A glutamine sits on a loop of the target, a eukaryotic NTF2 domain-containing protein, and both chains of the starting antibody Fv gather around it.

Target sequence: MEEQVEMVGRAFVDHYYHLFDNDRAALSSLYQPTSILTFEGQKIVGVDDISSKLHQLPFDQSKHLISTIDSQPSSSSGGIMVFVSGSLQLPGEEHQLRFSQMFHLIPTPQGSFFVQNDIFRFNYG

Starting antibody: VH: EVQLVESGGGLVQPGGSLRLSCAASGFTSSEFSAHWVRQAPGKGLEWVAYIGTLFDTKSYADSVKGRFTISADTSKNTAYLQMNSLRAEDTAVYYCARFGDSLFVVTGMAYWGQGTLVTVSS VL: DIQMTQSPSSLSASVGDRVTITCRASQSIGKYLAWYQQKPGKAPKLLIYSASTLQSGVPSRFSGSRSGTDFTLTISSLQPEDFATYYCQQLESRPFTFGQGTKVEIK

Backbone model:
Amino acid sequence: MEEQVEMVGRAFVDHYYHLFDNDRAALSSLYQPTSILTFEGQKIVGVDDISSKLHQLPFDQSKHLISTIDSQPSSSSGGIMVFVSGSLQLPGEEHQLRFSQMFHLIPTPQGSFFVQNDIFRFNYG
Amino acid sequence: EVQLVESGGGLVQPGGSLRLSCAASGFTSSEFSAHWVRQAPGKGLEWVAYIGTLFDTKSYADSVKGRFTISADTSKNTAYLQMNSLRAEDTAVYYCARFGDSLFVVTGMAYWGQGTLVTVSS
Amino acid sequence: DIQMTQSPSSLSASVGDRVTITCRASQSIGKYLAWYQQKPGKAPKLLIYSASTLQSGVPSRFSGSRSGTDFTLTISSLQPEDFATYYCQQLESRPFTFGQGTKVEIK
Repeated sequence: MEEQVEMVGRAFVDHYYHLFDNDRAALSSLYQPTSILTFEGQKIVGVDDISSKLHQLPFDQSKHLISTIDSQPSSSSGGIMVFVSGSLQLPGEEHQLRFSQMFHLIPTPQGSFFVQNDIFRFNYG
Repeated sequence: EVQLVESGGGLVQPGGSLRLSCAASGFTSSEFSAHWVRQAPGKGLEWVAYIGTLFDTKSYADSVKGRFTISADTSKNTAYLQMNSLRAEDTAVYYCARFGDSLFVVTGMAYWGQGTLVTVSS
Repeated sequence: DIQMTQSPSSLSASVGDRVTITCRASQSIGKYLAWYQQKPGKAPKLLIYSASTLQSGVPSRFSGSRSGTDFTLTISSLQPEDFATYYCQQLESRPFTFGQGTKVEIK
């Protein structure tokens, strides 16, 4: 049980940030109409609006450097909470931007997972 | 090479039981999702049952609920279909199938076995 | 349960023809639709998933499209090896129902 949750969480993080850094348009496939992204306090609902927000971010040629991944079952229904901490490296920037991101993954009827909730914060400090 | 091989089909009387097996090889993960799909002679495809081993999720078509039980042994990468109280209308070729290999992308059934024939007849 | 209504039930066409097969879902299934090809005595073969994504190894003459709950499989230039029965399947929710099939005969 806990091993399966950790495996899915790690696989998701690898998949998500690979897509973000290399094929950002493909991220839309991870969301559904009920999905909510909160990016630095701004709430965005639904696949099209989330995809548009992610495309507008000035993170071209970004690289996410993952420091920690924590995964927990969110309920008996198979949901998985994934908490990520790391650094965002941008071309031409000396400083890496520290960030935290939380995902709530929900199983689909097909046996896959989608992102129900997505919360992103830069860590200032 | 990825392969799915069904076994356990045969002739059985109404009210009888059979257990089908679907042995998989060439997959790298011990956790899997598996489906049973059947096809009566000269007819179309009918989805029958699903198991996802990660959280032991099971689902059945209404036509087989209460009579069929899907199960799996992840150590053998094998799925099973226990068929009880068999009826003439259960006569079909039974296929096992799996989706393409992705936790985060919904695909179709990319992998199929050769099928095993179940004949329910007096 | 979601019913998939497939049309036509059968068709005859010549090599080189454009062939179109349709499926209608009884309710919204988003893009969660797959197309399969089945030849006599063989297991089905996945052609298209997510309504329009071509499976690896499938010839580019096959394509899929969606308009609302209506889905279309197109074979742009029919070949002799395309003689088969074609099925759609919805993958939105269990039970993952199939259409009744379309038999394509080459003349």

Every structure and outcome here comes from computer prediction rather than experiment. Residues are numbered sequentially along each chain, not by an antibody scheme.

That glutamine is target Q110. Heavy-chain F99 and V106 and light-chain F96 surround it, while the backbones of light-chain L91 and E92 hydrogen-bond to it. Nearby, heavy-chain F104 rests in a largely hydrophobic patch formed by target V8, A11, F12, H15 and F113.

## Mutant 1: Aliphatic swaps

Problem: What comes of changing V to L at position 105 in heavy-chain CDR-H3 and L to I at position 91 in light-chain CDR-L3?

Solution: The modelled interface improves, and this mutant becomes the parent, the design on which further changes are made. Heavy-chain V105 only grazes target S112, whereas L105 makes a backbone hydrogen bond to it. Light-chain I91 keeps the bond to target Q110, and heavy-chain L54 gains contact with target V8. The loops may sit more favorably, though neither change can be credited alone.

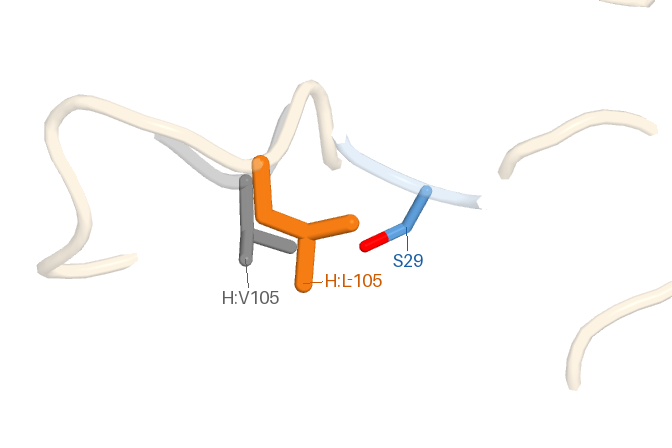
Heavy-chain V to L at position 105, with the old side chain gray, the new one orange and target S29 blue. In every panel, a dashed line is a polar contact in that particular model; the text follows the consensus of the predictions, so the two can differ.

## Mutant 2: Removing a charge

Problem: How does the heavy chain take E to I at position 31, G to S at position 100 and S to N at position 102?

Solution: Together they improve the modelled interface and are carried forward. In CDR-H1, heavy-chain E31 hardly reaches target Q4 and M7, but I31 nestles against both and V8. A nonpolar side chain plausibly suits this greasy helix face better than a carboxylate, though that change is not isolated. Heavy-chain S100 has no stable target contact, N102 only brushes target H15 and S112, and heavy-chain L54 leaves target V8.

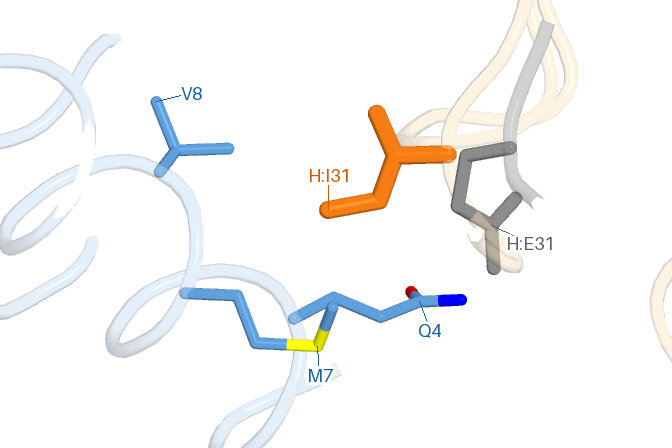
Heavy-chain E to I at position 31, beside target Q4, M7 and V8.

## Mutant 3: A CDR-H2 hydroxyl

Problem: Does heavy-chain Y to F at position 50 matter?

Solution: The modelled interface is essentially unchanged, so the parent stays. The tyrosine skims target P109, Q110 and G111, while the phenylalanine leans on Q110. The hydroxyl seems to matter little in this parent.

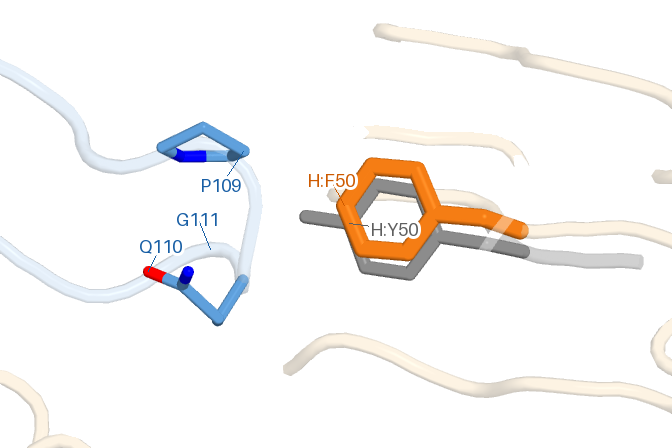
Heavy-chain Y to F at position 50, with target P109, Q110 and G111.

## Mutant 4: Trading polarity

Problem: What about heavy-chain L to Q at position 103 with light-chain E to M at position 92?

Solution: The modelled interface deteriorates, and both are dropped. Heavy-chain L103 pairs its backbone with that of target F113, whereas the glutamine's backbone bonds to target S112 instead. Light-chain M92 preserves the bond to target Q110. The lost strand pairing is a possible cause, as is heavy-chain I31 slipping off target M7.

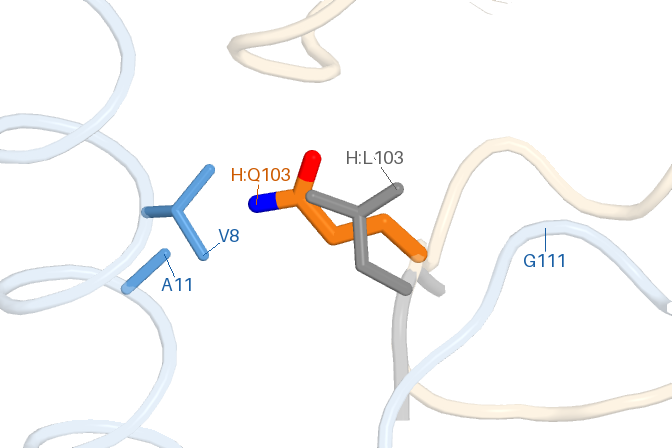
Heavy-chain L to Q at position 103, near target V8, A11 and G111.

## Mutant 5: A ring and two isomers

Problem: What follows from heavy-chain I to Y at position 31 and L to I at position 105, plus light-chain I to L at position 91?

Solution: A sharp deterioration of the modelled interface leaves the parent in place. Heavy-chain Y31 gives up target M7 and V8 and scarcely meets Q4, suggesting that the ring fits this helix poorly. Heavy-chain I105 contacts target H15 but lacks the bond to S112. Light-chain L91 still bonds to target Q110.

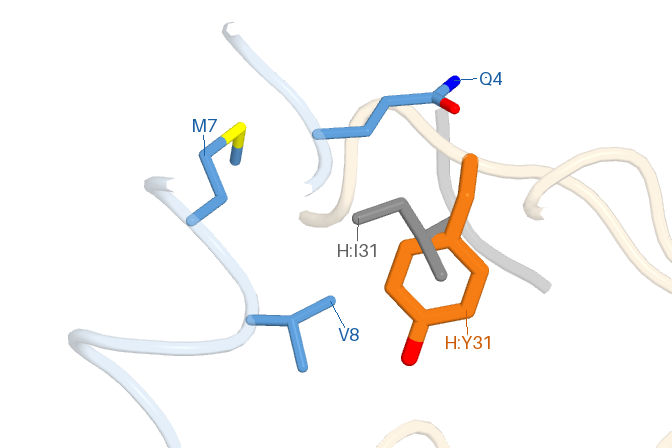
Heavy-chain I to Y at position 31, with target Q4, M7 and V8.

## Mutant 6: Amide to acid

Problem: How does heavy-chain N to D at position 102 fare alongside light-chain I to L at position 91?

Solution: This pair makes the modelled interface deteriorate and is not kept. Heavy-chain D102 loses only a faint contact with target S112, and the light-chain bond to target Q110 persists. The contacts do not explain the result.

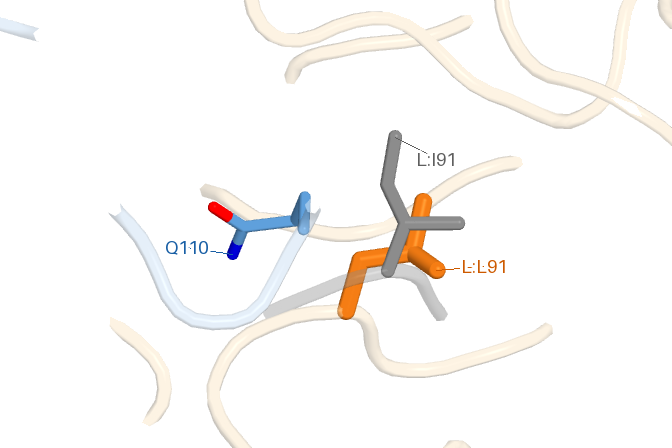
Light-chain I to L at position 91, beside target Q110.

## Mutant 7: Aromatic to aliphatic

Problem: What does heavy-chain F to L at position 104 do on its own?

Solution: The modelled interface deteriorates steeply, so phenylalanine stays. Leucine still meets target A11, F12 and H15, but not V8 or F113. Next door, heavy-chain L103 loses its backbone pairing with target F113. The broad ring probably both fills the patch and holds the loop in register.

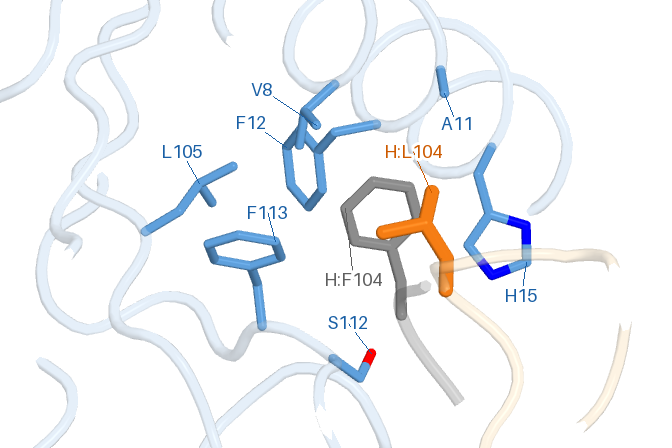
Heavy-chain F to L at position 104, among target V8, A11, F12, H15 and F113.

## Mutant 8: Two tyrosines

Problem: What happens with heavy-chain F to Y at position 99 and V to Y at position 106?

Solution: The modelled interface deteriorates greatly, and neither is retained. Both tyrosines contact target Q110, and heavy-chain Y106 also touches target T108 and hydrogen-bonds to Q32. Heavy-chain I31 loses target M7, but the contacts offer no clear reason for so large a drop. Added contacts need not mean a better fit.

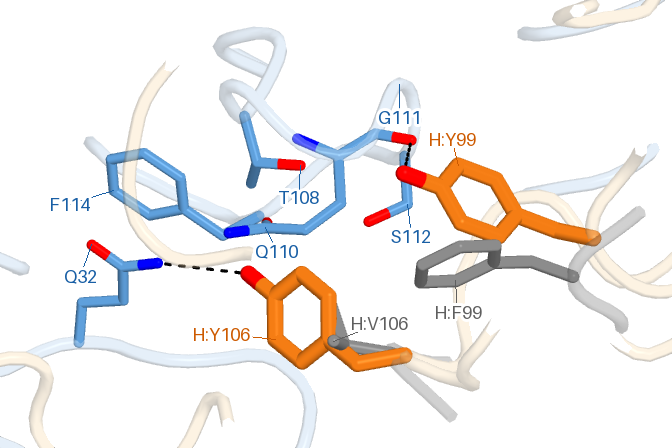
Heavy-chain V to Y at position 106 and F to Y at position 99, near target Q32, T108 and Q110.

## Mutant 9: CDR-H1 and CDR-H3 together

Problem: Where do heavy-chain S to F at position 29, I to L at position 31 and F to Y at position 104 lead?

Solution: They bring a large deterioration in the modelled interface, and the parent stands. Heavy-chain F29 lies against target M7 and A11, but heavy-chain L31 has no lasting contact. Heavy-chain Y104 keeps the ring's contacts and hydrogen-bonds to the backbones of target V8 and F12. Burying a hydroxyl may cost more than those bonds repay, though losing the isoleucine could matter as much.

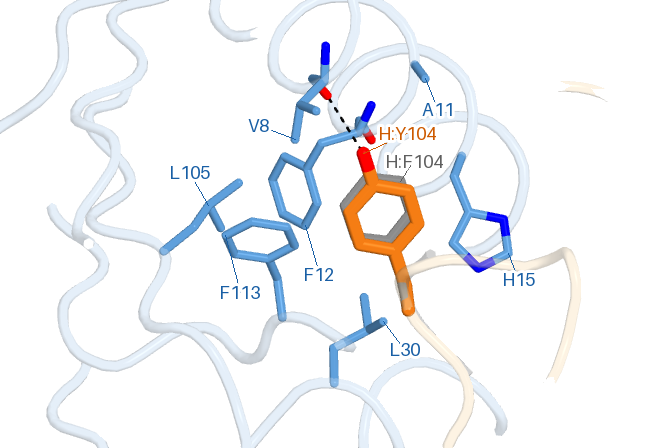
Heavy-chain F to Y at position 104, among target V8, A11, F12, H15 and F113.

## Mutant 10: Three loops at once

Problem: What is the effect of heavy-chain S to L at position 30 and N to Y at position 102, with light-chain F to I at position 96?

Solution: The modelled interface deteriorates severely, and the set is discarded. Light-chain F96 presses on target P109 and Q110, whereas the isoleucine merely grazes P109. Light-chain I91 also loses its bond to target Q110. Heavy-chain L30 takes over target M7 from heavy-chain I31, and heavy-chain Y102 hardly engages. A loosened hold on the target loop is one likely contributor.

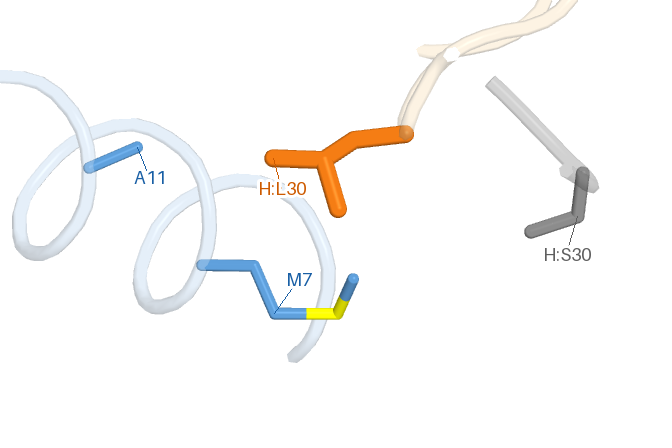
Heavy-chain S to L at position 30 near target M7 and A11, with the old binder overlaid on the new pose.

## Mutant 11: A valine in CDR-H3

Problem: How does the design respond to heavy-chain F to V at position 104?

Solution: With valine, the modelled interface deteriorates sharply, so the parent is kept. Valine contacts target F12 and H15 and makes a backbone bond to S112, but misses V8, A11 and F113. As in mutant 7, heavy-chain L103 loses its strand pairing, which supports a role for the ring in positioning the loop.

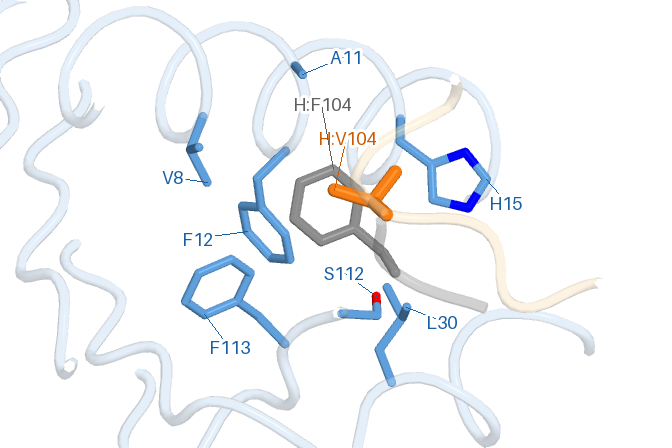
Heavy-chain F to V at position 104, with target V8, F12, H15, S112 and F113.

## Mutant 12: Acid, sulfur and hydroxyl

Problem: What results from heavy-chain S to D at position 30, L to M at position 103 and F to Y at position 104?

Solution: The modelled interface deteriorates heavily, and none is adopted. Heavy-chain D30 meets target M7 as heavy-chain I31 loses it, placing a charge beside a nonpolar side chain. Heavy-chain M103 keeps the strand pairing and adds target V8. Heavy-chain Y104 repeats its bonds from mutant 9, so the hydroxyl is again a suspect, though not tested alone.

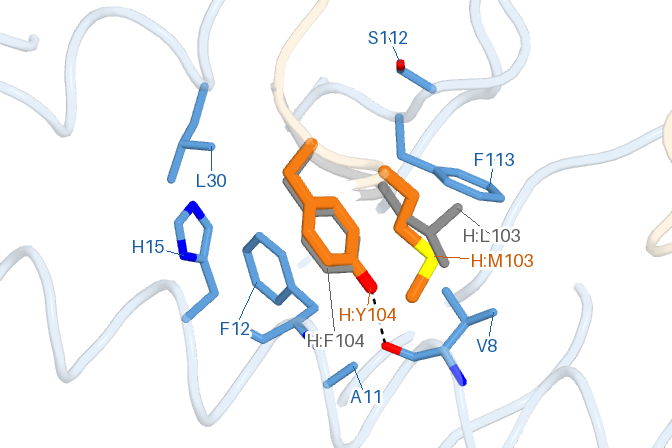
Heavy-chain F to Y at position 104 and L to M at position 103, near target V8, F12 and F113.

## Mutant 13: Ring, serine and proline

Problem: What about heavy-chain L to F at position 103 and L to S at position 105, with light-chain I to P at position 91?

Solution: The modelled interface deteriorates drastically, and the parent remains. The mutant cannot be placed reliably on the target, so its contacts are unknown. In the parent, these positions make backbone bonds to target F113, S112 and Q110, respectively, and the changes may distort the loops that present them.

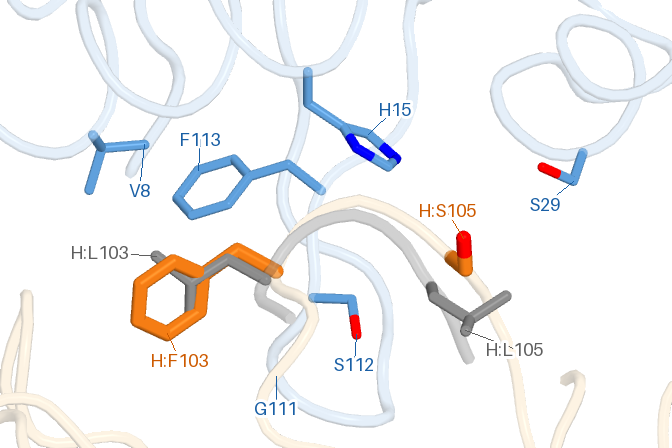
Heavy-chain L to F at position 103 and L to S at position 105, with target V8, H15, S112 and F113.

## Mutant 14: Alanine, ring and arginine

Problem: How do heavy-chain S to A at position 33 and L to F at position 105 combine with light-chain I to R at position 91?

Solution: The result is a major deterioration of the modelled interface, and nothing carries forward. Heavy-chain F105 lacks the bond to target S112, and heavy-chain I31 comes away from target Q4 and M7. These losses may be responsible, since light-chain R91 still bonds to target Q110 and heavy-chain A33, like the serine, only skims that loop.

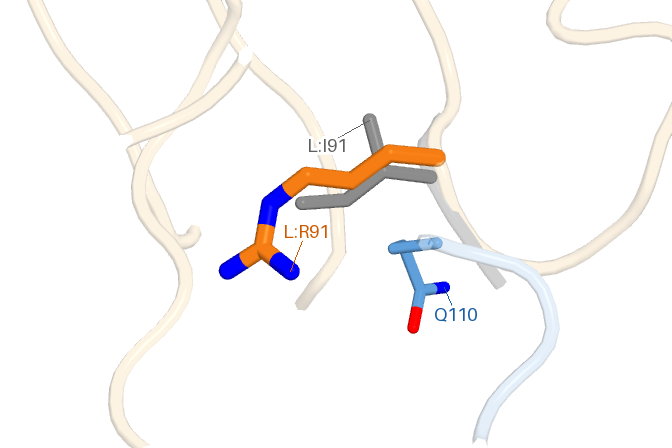
Light-chain I to R at position 91, beside target Q110.

## Mutant 15: A leucine in CDR-H1

Problem: What does heavy-chain S to L at position 29 do?

Solution: The modelled interface improves, giving a new parent. The serine brushes target M7, while the leucine has no consistent target contact. Elsewhere, heavy-chain S33 gains a hydrogen bond to the backbone of target Q110, and heavy-chain Y50 and F55 meet target G111 and P107, respectively, although heavy-chain L54 leaves target F113. The effect appears indirect, perhaps through leucine settling CDR-H1 against the antibody's own core.

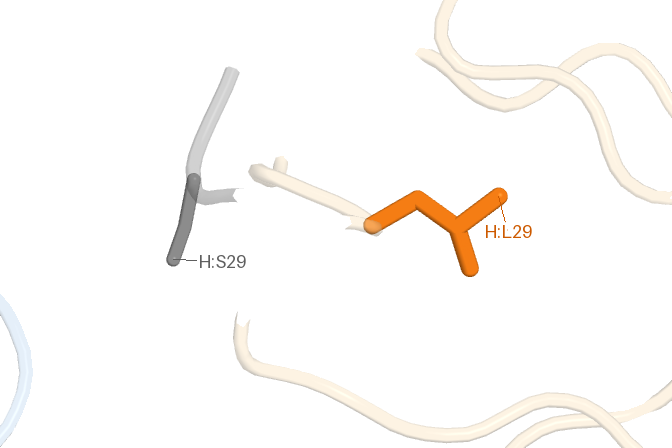
Heavy-chain S to L at position 29, with the old binder overlaid on the new pose and no target residue close enough to draw.

## What the target wants

Mutant 15 is the best design, with a confidently modelled interface greatly improved over the start. It carries heavy-chain L29, I31, S100, N102 and L105, plus light-chain I91.

Final antibody: VH: EVQLVESGGGLVQPGGSLRLSCAASGFTLSIFSAHWVRQAPGKGLEWVAYIGTLFDTKSYADSVKGRFTISADTSKNTAYLQMNSLRAEDTAVYYCARFSDNLFLVTGMAYWGQGTLVTVSS VL: DIQMTQSPSSLSASVGDRVTITCRASQSIGKYLAWYQQKPGKAPKLLIYSASTLQSGVPSRFSGSRSGTDFTLTISSLQPEDFATYYCQQIESRPFTFGQGTKVEIK

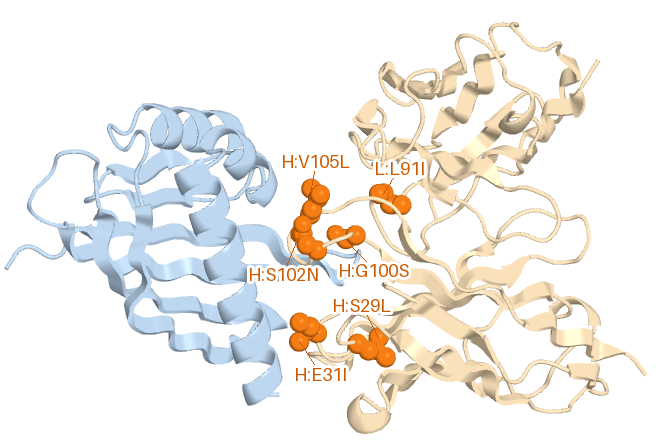
The final complex, with the target pale blue, the binder pale orange and side chains that differ from the start as orange spheres.

The predictions most clearly favor phenylalanine at heavy-chain position 104, spanning the patch between target V8, H15 and F113. They favor leucines on either side, whose backbones bond to target F113 and S112. In CDR-H1, they favor a branched, nonpolar isoleucine at heavy-chain position 31 against the target helix, with leucine at position 29 in support. Heavy-chain F55, never varied, covers further hydrophobic surface.

Around target Q110, the favored arrangement keeps aromatic heavy-chain F99 and light-chain F96, a compact heavy-chain V106 and the backbone bond from light-chain I91.

The predictions argue against smaller aliphatic residues at heavy-chain position 104. More tentatively, because these changes come in groups, they disfavor tyrosine at heavy-chain positions 99, 104 and 106, replacing heavy-chain I31 or the leucines at 103 and 105, and removing the ring of light-chain F96.